# Fitting a minibinder to a charged helical face of a MazG domain

A surface that mixes charged and nonpolar side chains poses a chemical problem: a binder must cover the hydrocarbon without stranding charges away from water. The target here, a Pseudomonadota protein containing a putative MazG NTP pyrophosphohydrolase catalytic core domain, offers such a site. Along a mostly helical stretch, leucines and isoleucines lie among glutamates, lysines and an arginine.

Target sequence: MRRKCRMTNIYKRALKTWGKEPQMLQVIEEMSELIKEILKNVNRKKDNLAEIIEETADVEIMLNQLKCCYDIEKQVEDYKAQKLLKIEKRLDDWERLKGKQTNE

Starting minibinder, 92 residues: SFRLLAEALRNALATLLDELEDYDPSSPEDVEDARVIGRLFRAAARALGAAAGRSEPLTFEEALEVFKASYEDPEDARDFERKLRAIKRYVQ

Predicted structure:
Amino acid sequence: MRRKCRMTNIYKRALKTWGKEPQMLQVIEEMSELIKEILKNVNRKKDNLAEIIEETADVEIMLNQLKCCYDIEKQVEDYKAQKLLKIEKRLDDWERLKGKQTNE
Amino acid sequence: SFRLLAEALRNALATLLDELEDYDPSSPEDVEDARVIGRLFRAAARALGAAAGRSEPLTFEEALEVFKASYEDPEDARDFERKLRAIKRYVQ
């Protein structure tokens, strides 16, 4: 609870200091850095876990700032919960169908 | 603003184009990266067109000129153009 209040205060200070529009557009730039490191790892088989960790943290910070900017933390969390239930069902269905193909 | 949007989209594309410093069309990895960059470029051209009040995306040449104009250093603009033109088949 205290850590969440302090993080929210930092995001609000950043938005006030640097402006909402530049900070929301910064999300795009941070995402491109993560994309770059993923491409190196997946497509080029580079061992760049440290870089992936760094860029993942940068993107998470920017997404938290975005949720604070639009005041959508709860709506995002509710949608994630709903989506995860759907993903779990798709996984269960996939595994059941794959078992039928193997037994048949 | 249009200027801030163009700069953010340019920076994102430039970051990805750094992987294709010397694009090799015979490299499966380079082709895979180029396809990703191509999709992002087309999305950027659509966003810039909308921001300019148009019903259609900017053309390749229109979007490229917007990105080049956003650079302060002409060497950076030329480098961006060179890398992007090397994968032009994926960005049109």

The structures and the effects of each substitution are computed, not measured. The binder meets the site mainly through its first two helices. Every step alters the baseline, meaning the best design so far, and all substitutions are in the binder.

## Step 1. Ser1His and Leu16Arg

In the variant carrying Ser1His and Leu16Arg, the binder's predicted hold on the target is far weaker. In the baseline, the backbone of Ser1, at the binder's N-terminus, hydrogen-bonds to target Glu21, while Leu16 in helix 1 rests against target Ser32, Ile35 and Lys36. The variant has no reliable docking arrangement, so its contacts are unknown. Arginine would bring positive charge beside an isoleucine and a lysine, a plausible mismatch, but the substitutions cannot be judged separately. Both are dropped.

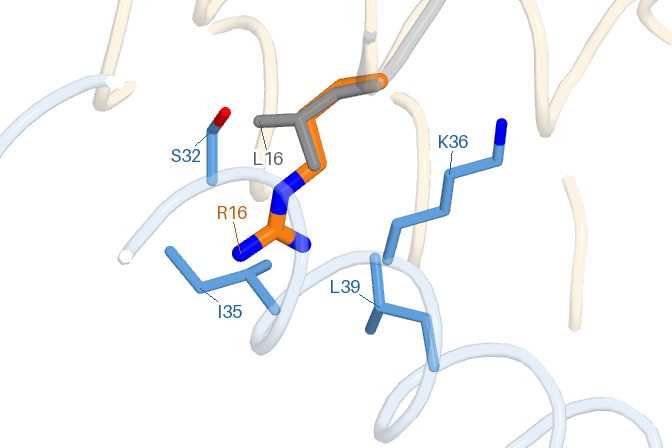
Leu16Arg near target Ser32, Ile35, Lys36 and Leu39, with the variant laid onto the baseline's pose, the old side chain in gray, the new one in orange and target residues in blue. The close-ups each come from a single predicted structure, whose polar contacts are dashed; only those that persist from model to model count as bonds in the text.

## Step 2. Leu16Ala

Relative to the baseline, Leu16Ala is predicted to strongly disfavor complex formation. Alanine shortens the side chain that lay against target Ser32, Ile35 and Lys36 to a methyl group, and the complex can no longer be placed with confidence. Since no charge is added, the likely cause is lost nonpolar bulk, which could also have contributed with arginine. Leu16 stays.

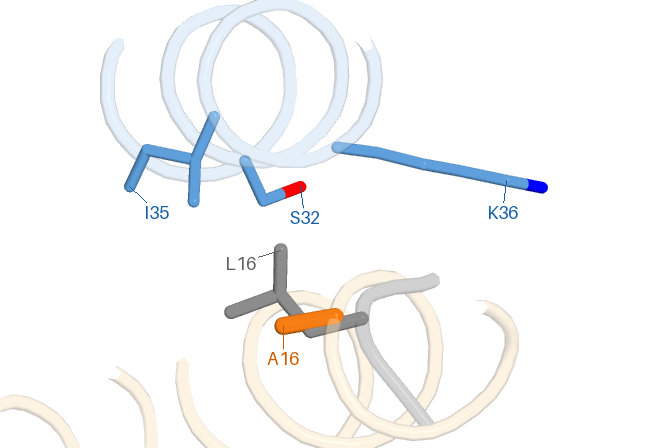
Leu16Ala with target Ser32, Ile35 and Lys36.

## Step 3. Leu5Phe and Asn11Glu

Consider Leu5Phe with Asn11Glu, both in helix 1. Together they greatly hurt predicted binding. Binder Leu5 only grazes target Leu25, whereas Asn11 lies against target Glu29 and hydrogen-bonds to it. Glutamate would replace a hydrogen-bond donor with a negative charge facing another, and phenylalanine needs more room than leucine. Either could be responsible, and no dependable pose emerges to distinguish them. The baseline stands.

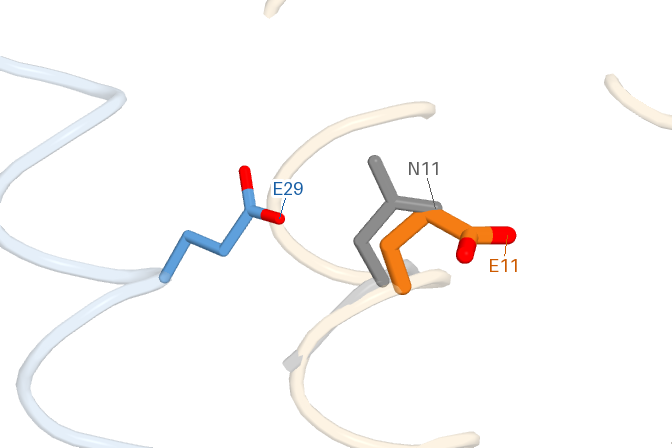
Asn11Glu with target Glu29.

## Step 4. Arg39Ala

Following Arg39Ala, the binder is predicted to bind more strongly. Neither residue at this helix 2 position makes a persistent contact with the target, so the contacts do not explain the gain. Removing positive charge from a helix that approaches target lysines and an arginine might help at a distance, but that is conjecture. Arg39Ala enters the baseline.

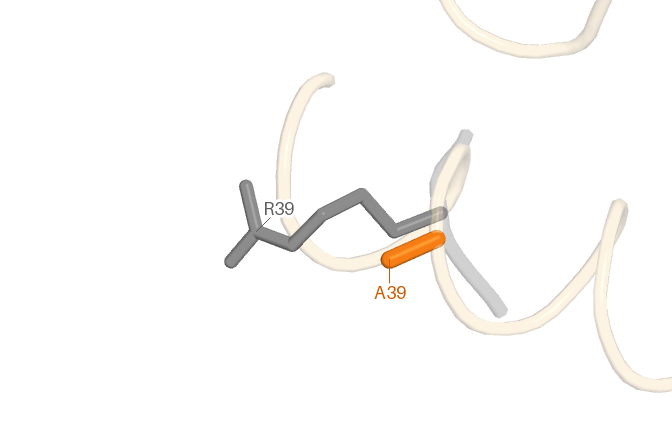
Arg39Ala, with no target residue near enough to be drawn.

## Step 5. Leu4Met and Leu9Asp

The variant with Leu4Met and Leu9Asp is probably a much worse binder, according to the prediction. In helix 1, Leu4 leans on target Glu21, while Met4 meets target Pro22 instead. Asp9, like the leucine it replaces, just brushes target Ile28, and binder Leu16 gains contact with target Ser32. These shifts seem modest for such a loss. A carboxylate in a nonpolar setting may be costly to strip of water, although methionine's share is unknown. Neither is kept.

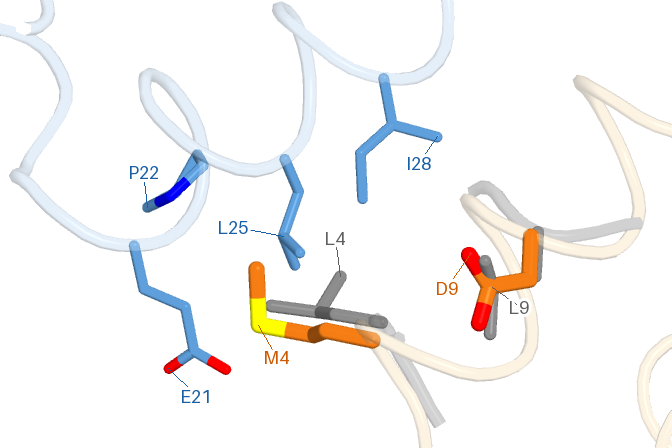
Leu4Met and Leu9Asp with target Glu21, Pro22, Leu25 and Ile28.

## Step 6. Ser1His and Thr15Lys

With Ser1His and Thr15Lys, predicted affinity falls far below the baseline's. Binder Thr15 nestles among target Ser32, Glu33 and Lys36 in the baseline, but the variant finds no trustworthy position on the target. Lysine could in principle pair with Glu33, yet it may be too long for this spot and would approach the like charge of Lys36. Ser1His, at the residue whose backbone bonds to target Glu21, is never tested alone and may contribute both here and in step 1. Both are discarded.

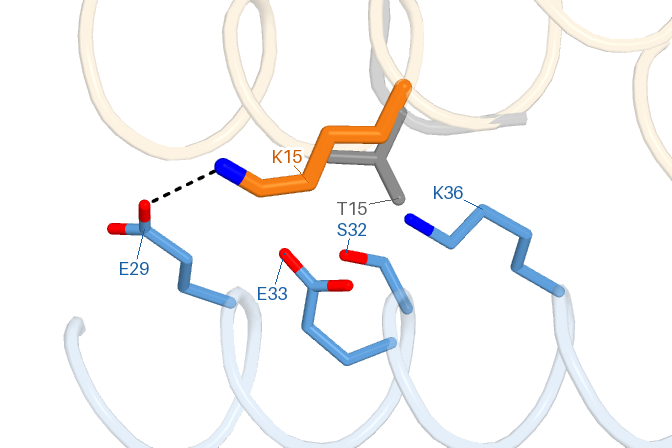
Thr15Lys with target Glu29, Ser32, Glu33 and Lys36.

## Step 7. Ala12Val

In the Ala12Val variant, the modelled hold on the target is essentially unchanged. Ala12 in helix 1 scarcely reaches target Ile28 and Ser32, whereas valine settles against both, and binder Ala8 gains contact with target Leu25. There appears to be room for a slightly larger nonpolar group, but added contact need not bring added benefit. The baseline keeps alanine.

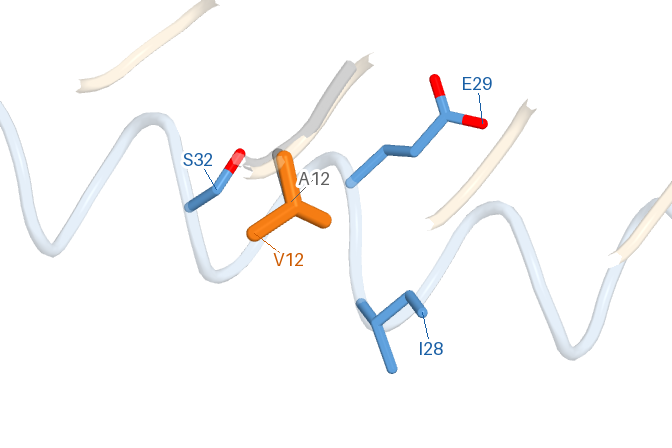
Ala12Val with target Ile28, Glu29 and Ser32.

## Step 8. Leu4Tyr and Asp18Leu

Compared with the baseline, Leu4Tyr with Asp18Leu seems to disfavor the modelled complex. Tyrosine only skims target Glu21 and Leu25, where leucine sat firmly against Glu21. Farther along helix 1, Leu18 cannot keep the salt bridge that aspartate made with target Lys36. Binder Glu19 also loses its bridge to target Lys40, although binder Ala8 gains contact with target Leu25. Lost charge pairing and a poorer fit at position 4 are both reasonable explanations. The pair is set aside.

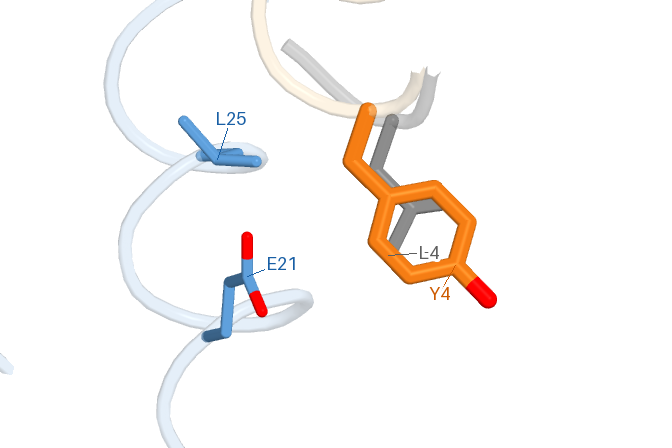
Leu4Tyr with target Glu21 and Leu25.

## Step 9. Leu4Lys and Glu29Pro

Consider Leu4Lys with Glu29Pro. The combination severely hurts predicted binding. In the baseline, binder Leu4 contacts target Glu21, and binder Glu29, in helix 2, contacts target Arg44. Lysine might be expected to suit a neighboring glutamate, while proline removes an acid beside an arginine and restricts the backbone. With no credible pose for the variant, this step cannot apportion the loss. The baseline is retained.

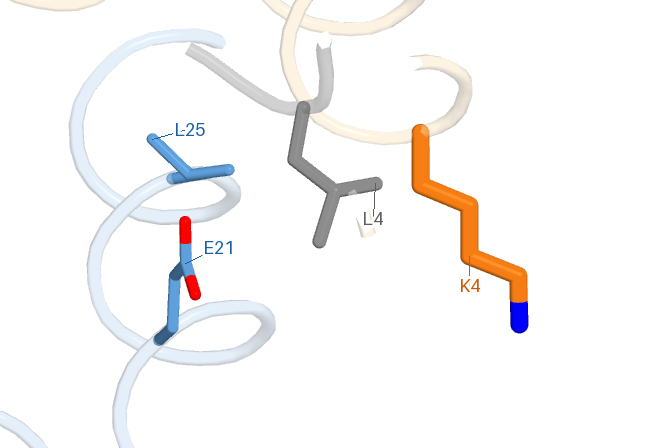
Leu4Lys with target Glu21 and Leu25.

## Step 10. Glu32Ile and Gln92Glu

Following Glu32Ile and Gln92Glu, the binder is predicted to bind far more strongly. Glu32 in helix 2 hardly meets target Asn43, but isoleucine fits against it. Position 92, the binder's C-terminus, has no lasting target contact in either form. Elsewhere, binder Thr15 gains a hydrogen bond to target Glu33, and binder Glu29 gains a backbone hydrogen bond to target Asn43. Binder Glu19 gives up its contact with target Lys36 and its salt bridge to Lys40.

Isoleucine may seat helix 2 better because it can be buried more cheaply than a carboxylate. The gain nevertheless belongs to the pair, and both substitutions enter the baseline.

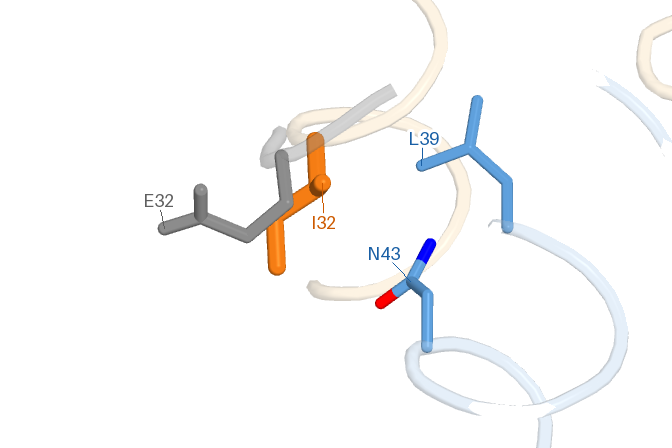
Glu32Ile with target Leu39 and Asn43.

## Step 11. Ala8Gln

Ala8Gln probably makes a much worse binder, by the computed result. Ala8 in helix 1 now lies against target Leu25 and Glu29, and glutamine keeps only the Leu25 contact. Binder Leu9 gains contact with target Ile28, but binder Asn11 loses its hold on target Glu29, including the hydrogen bond. The longer polar side chain seems to disturb a close approach that a methyl group allows. Ala8 stays.

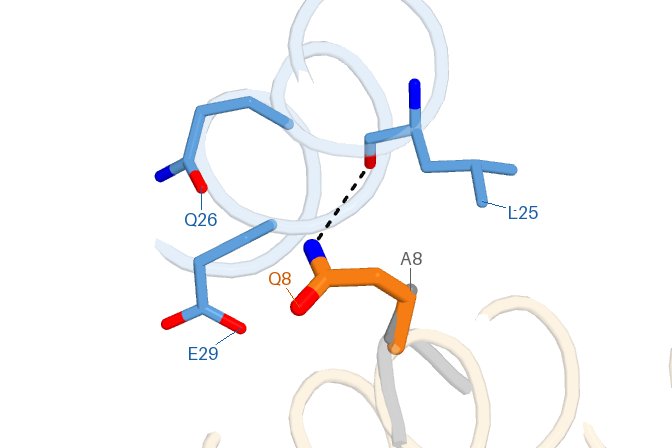
Ala8Gln with target Leu25, Gln26 and Glu29.

## Step 12. Glu29Pro

With Glu29Pro alone, predicted affinity is greatly diminished. Binder Glu29 lies along target Asn43 and Arg44 and makes a backbone hydrogen bond to Asn43, while proline keeps no regular contact. Binder Asp30 picks up a hydrogen bond to target Asn43, and binder Glu19 regains target Lys36. However, binder Ala8 parts from target Glu29, and binder Thr15 loses its contact with target Ser32 and its bond to Glu33. Proline thus appears to unsettle both helices' contacts, and it could account for the loss in step 9. It is not adopted.

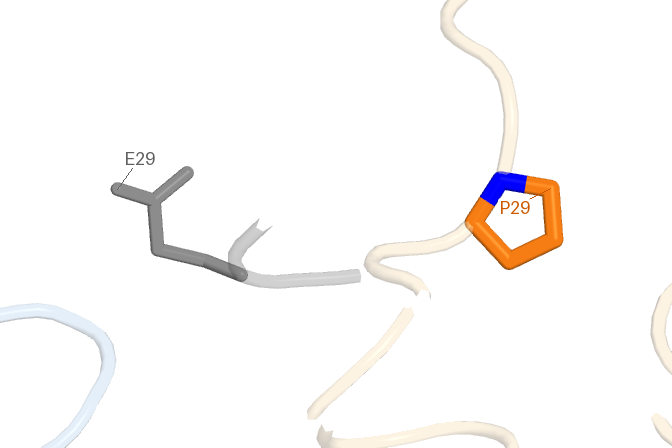
Glu29Pro, with the old binder laid onto the new pose and no target residue near enough to be drawn.

## Step 13. Ala8Asp and Glu19Ser

In the variant with Ala8Asp and Glu19Ser, the predicted hold is far weaker. Asp8 still meets target Leu25 and Glu29, but brings its negative charge close to that glutamate. Binder Asn11 again loses its hydrogen bond to target Glu29, and binder Leu4 leaves target Glu21. Meanwhile, binder Glu19's contact with target Lys40 and salt bridge to Lys46 give way to glancing contacts from serine. The echo of step 11 suggests that position 8 tolerates larger polar groups poorly, though serine may add to the loss. Neither is carried forward.

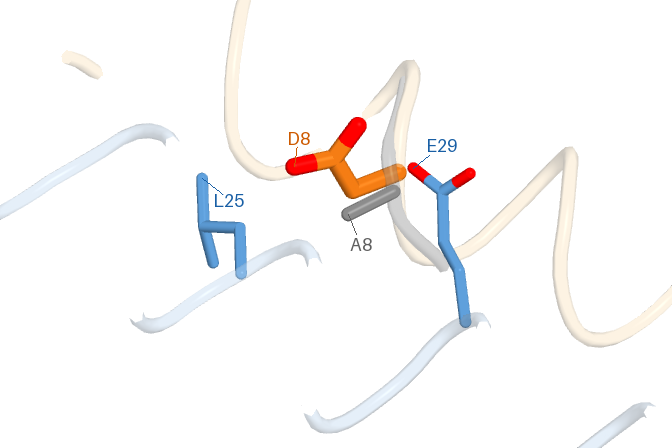
Ala8Asp with target Leu25 and Glu29.

## Step 14. Asp33Asn

Relative to the baseline, Asp33Asn is predicted to disfavor complex formation. Asp33 in helix 2 hydrogen-bonds to target Asn43 and forms a salt bridge with target Arg44. Asparagine, similar in shape but neutral, keeps only the hydrogen bond. Binder Glu19 now contacts target Lys36 and pairs with Arg44, while the links from binder Thr15 to target Glu33 and binder Asp18 to target Lys36 break. The comparison suggests that charge itself matters at position 33, and aspartate remains.

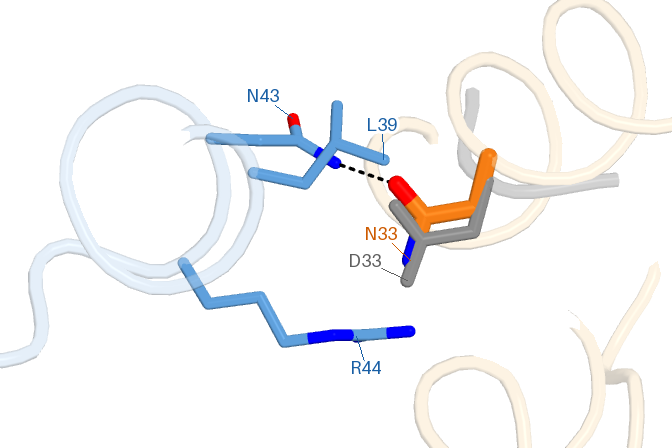
Asp33Asn with target Leu39, Asn43 and Arg44.

## Step 15. Asp30Tyr and Asp33Gln

Consider Asp30Tyr with Asp33Gln. They hurt predicted binding badly. Both aspartates of helix 2 bridge to target Arg44, but Tyr30 makes no sustained contact and Gln33 merely grazes target Leu39, losing the bond to Asn43 too. Binder Glu19 and the backbone of binder Asp22 engage Arg44 instead, while binder Ala8, Thr15 and Asp18 each lose contacts. A larger loss than in step 14 is consistent with the arginine favoring an acidic cluster, though side-chain size changes as well. Both aspartates stay.

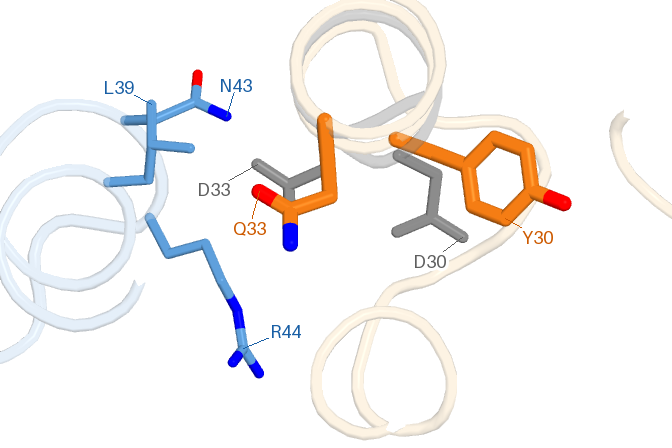
Asp30Tyr and Asp33Gln with target Leu39, Asn43 and Arg44.

## Step 16. Ile32Gln

Following Ile32Gln, the binder is expected to bind more weakly. Glutamine still rests against target Asn43, and binder Glu19 regains target Lys36, but binder Thr15 loses the hydrogen bond to target Glu33 that arrived in step 10. Since glutamine is neutral, avoiding a charge here is apparently not enough, and isoleucine's branched, nonpolar shape probably helps. This supports a role for isoleucine in step 10 without revealing what Gln92Glu adds. Ile32 is kept.

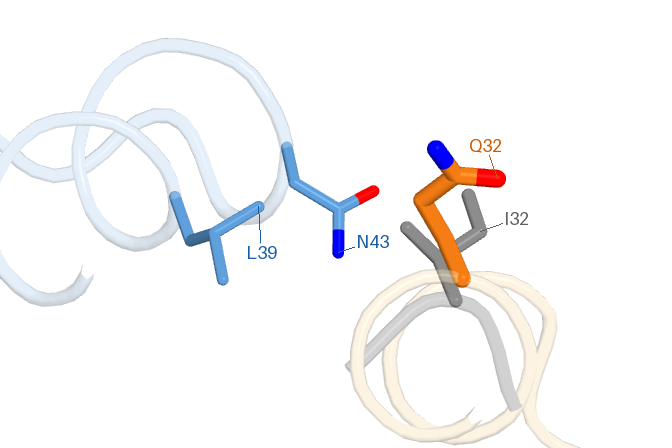
Ile32Gln with target Leu39 and Asn43.

## Step 17. Glu29Pro and Asp33Glu

The variant with Glu29Pro and Asp33Glu is probably a worse binder, as modelled. Proline again loses touch with target Asn43 and Arg44. Binder Glu33 preserves aspartate's hydrogen bond and salt bridge to those residues, and also lies against target Leu39 and Arg44. Among other shifts, binder Asp30 trades its Arg44 bridge for a hydrogen bond to Asn43, and binder Asp18 releases target Lys36. The loss is smaller than with proline alone, so the longer acid may partly compensate, but it is untested without proline. The baseline holds.

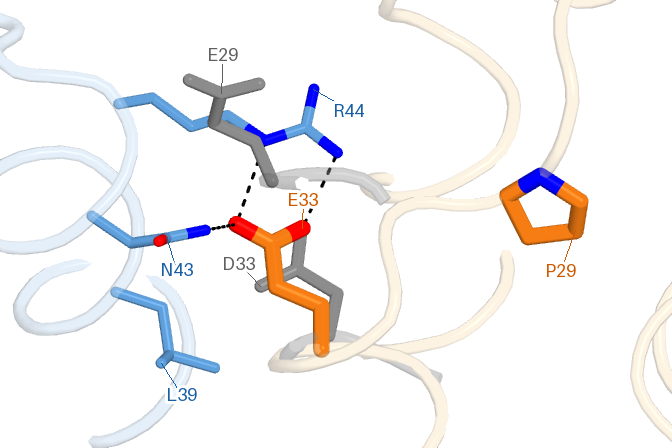
Glu29Pro and Asp33Glu with target Leu39, Asn43 and Arg44.

## Step 18. Glu19Asp

With Glu19Asp, predicted affinity is about the same as the baseline's. The shorter acid in helix 1 keeps the contact with target Lys40 but loses the salt bridge to target Lys46. That bridge seems dispensable, perhaps because an acid among several basic residues needs no particular partner. With no clear gain, Glu19 remains.

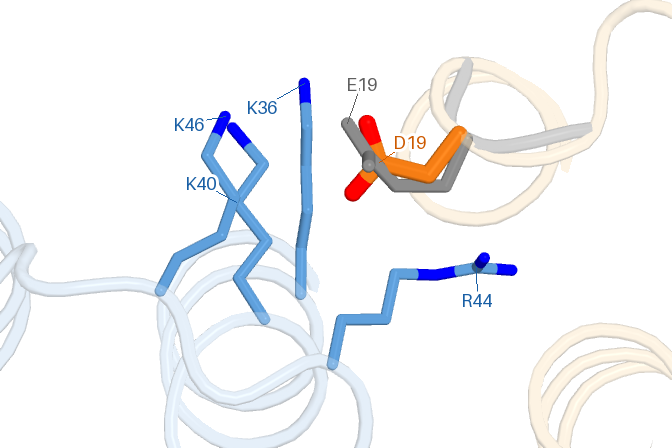
Glu19Asp with target Lys36, Lys40, Arg44 and Lys46.

## The resulting design

The best design overall comes from step 10 and carries Arg39Ala, Glu32Ile and Gln92Glu. Its predicted binding is far better than the starting design's, and its interface is modelled with confidence.

Final sequence: SFRLLAEALRNALATLLDELEDYDPSSPEDVIDARVIGALFRAAARALGAAAGRSEPLTFEEALEVFKASYEDPEDARDFERKLRAIKRYVE

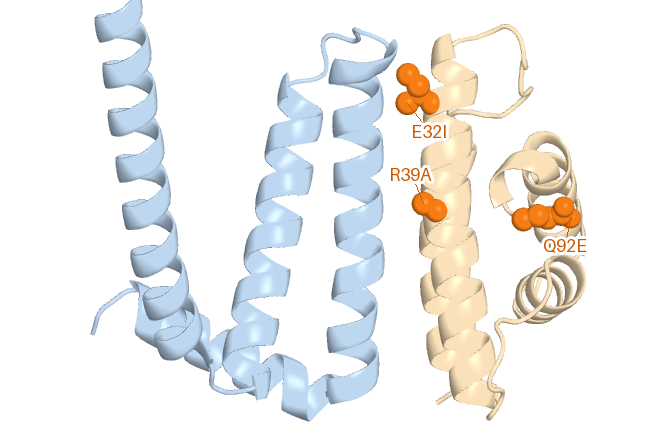
The whole final complex, with the target in pale blue, the binder in pale orange and the side chains that differ from the start as orange spheres.

## What this target wants from a binder

Along helix 1, the predictions favor a small residue at position 8 against target Leu25 and Glu29, and leucine's nonpolar bulk at position 16 against target Ile35 and Lys36. Binder Leu4, Asn11, Thr15 and Asp18 engage target Glu21, Glu29, Glu33 and Lys36, respectively. They are worth retaining, although each was changed only alongside another substitution. Position 12 accepts alanine or valine, and position 19 accepts either acid.

Along helix 2, the predictions favor binder Glu29, Asp30 and Asp33 gathered around target Arg44, with the clearest case for negative charge at position 33. Nonpolar Ile32 against target Asn43 is preferred to glutamine, and binder Val36 covers target Leu39. Away from direct contact, alanine is favored over arginine at binder position 39.

The predictions argue against larger polar residues at binder position 8, trimming Leu16, placing proline at position 29 and neutralizing the acids that face target Arg44.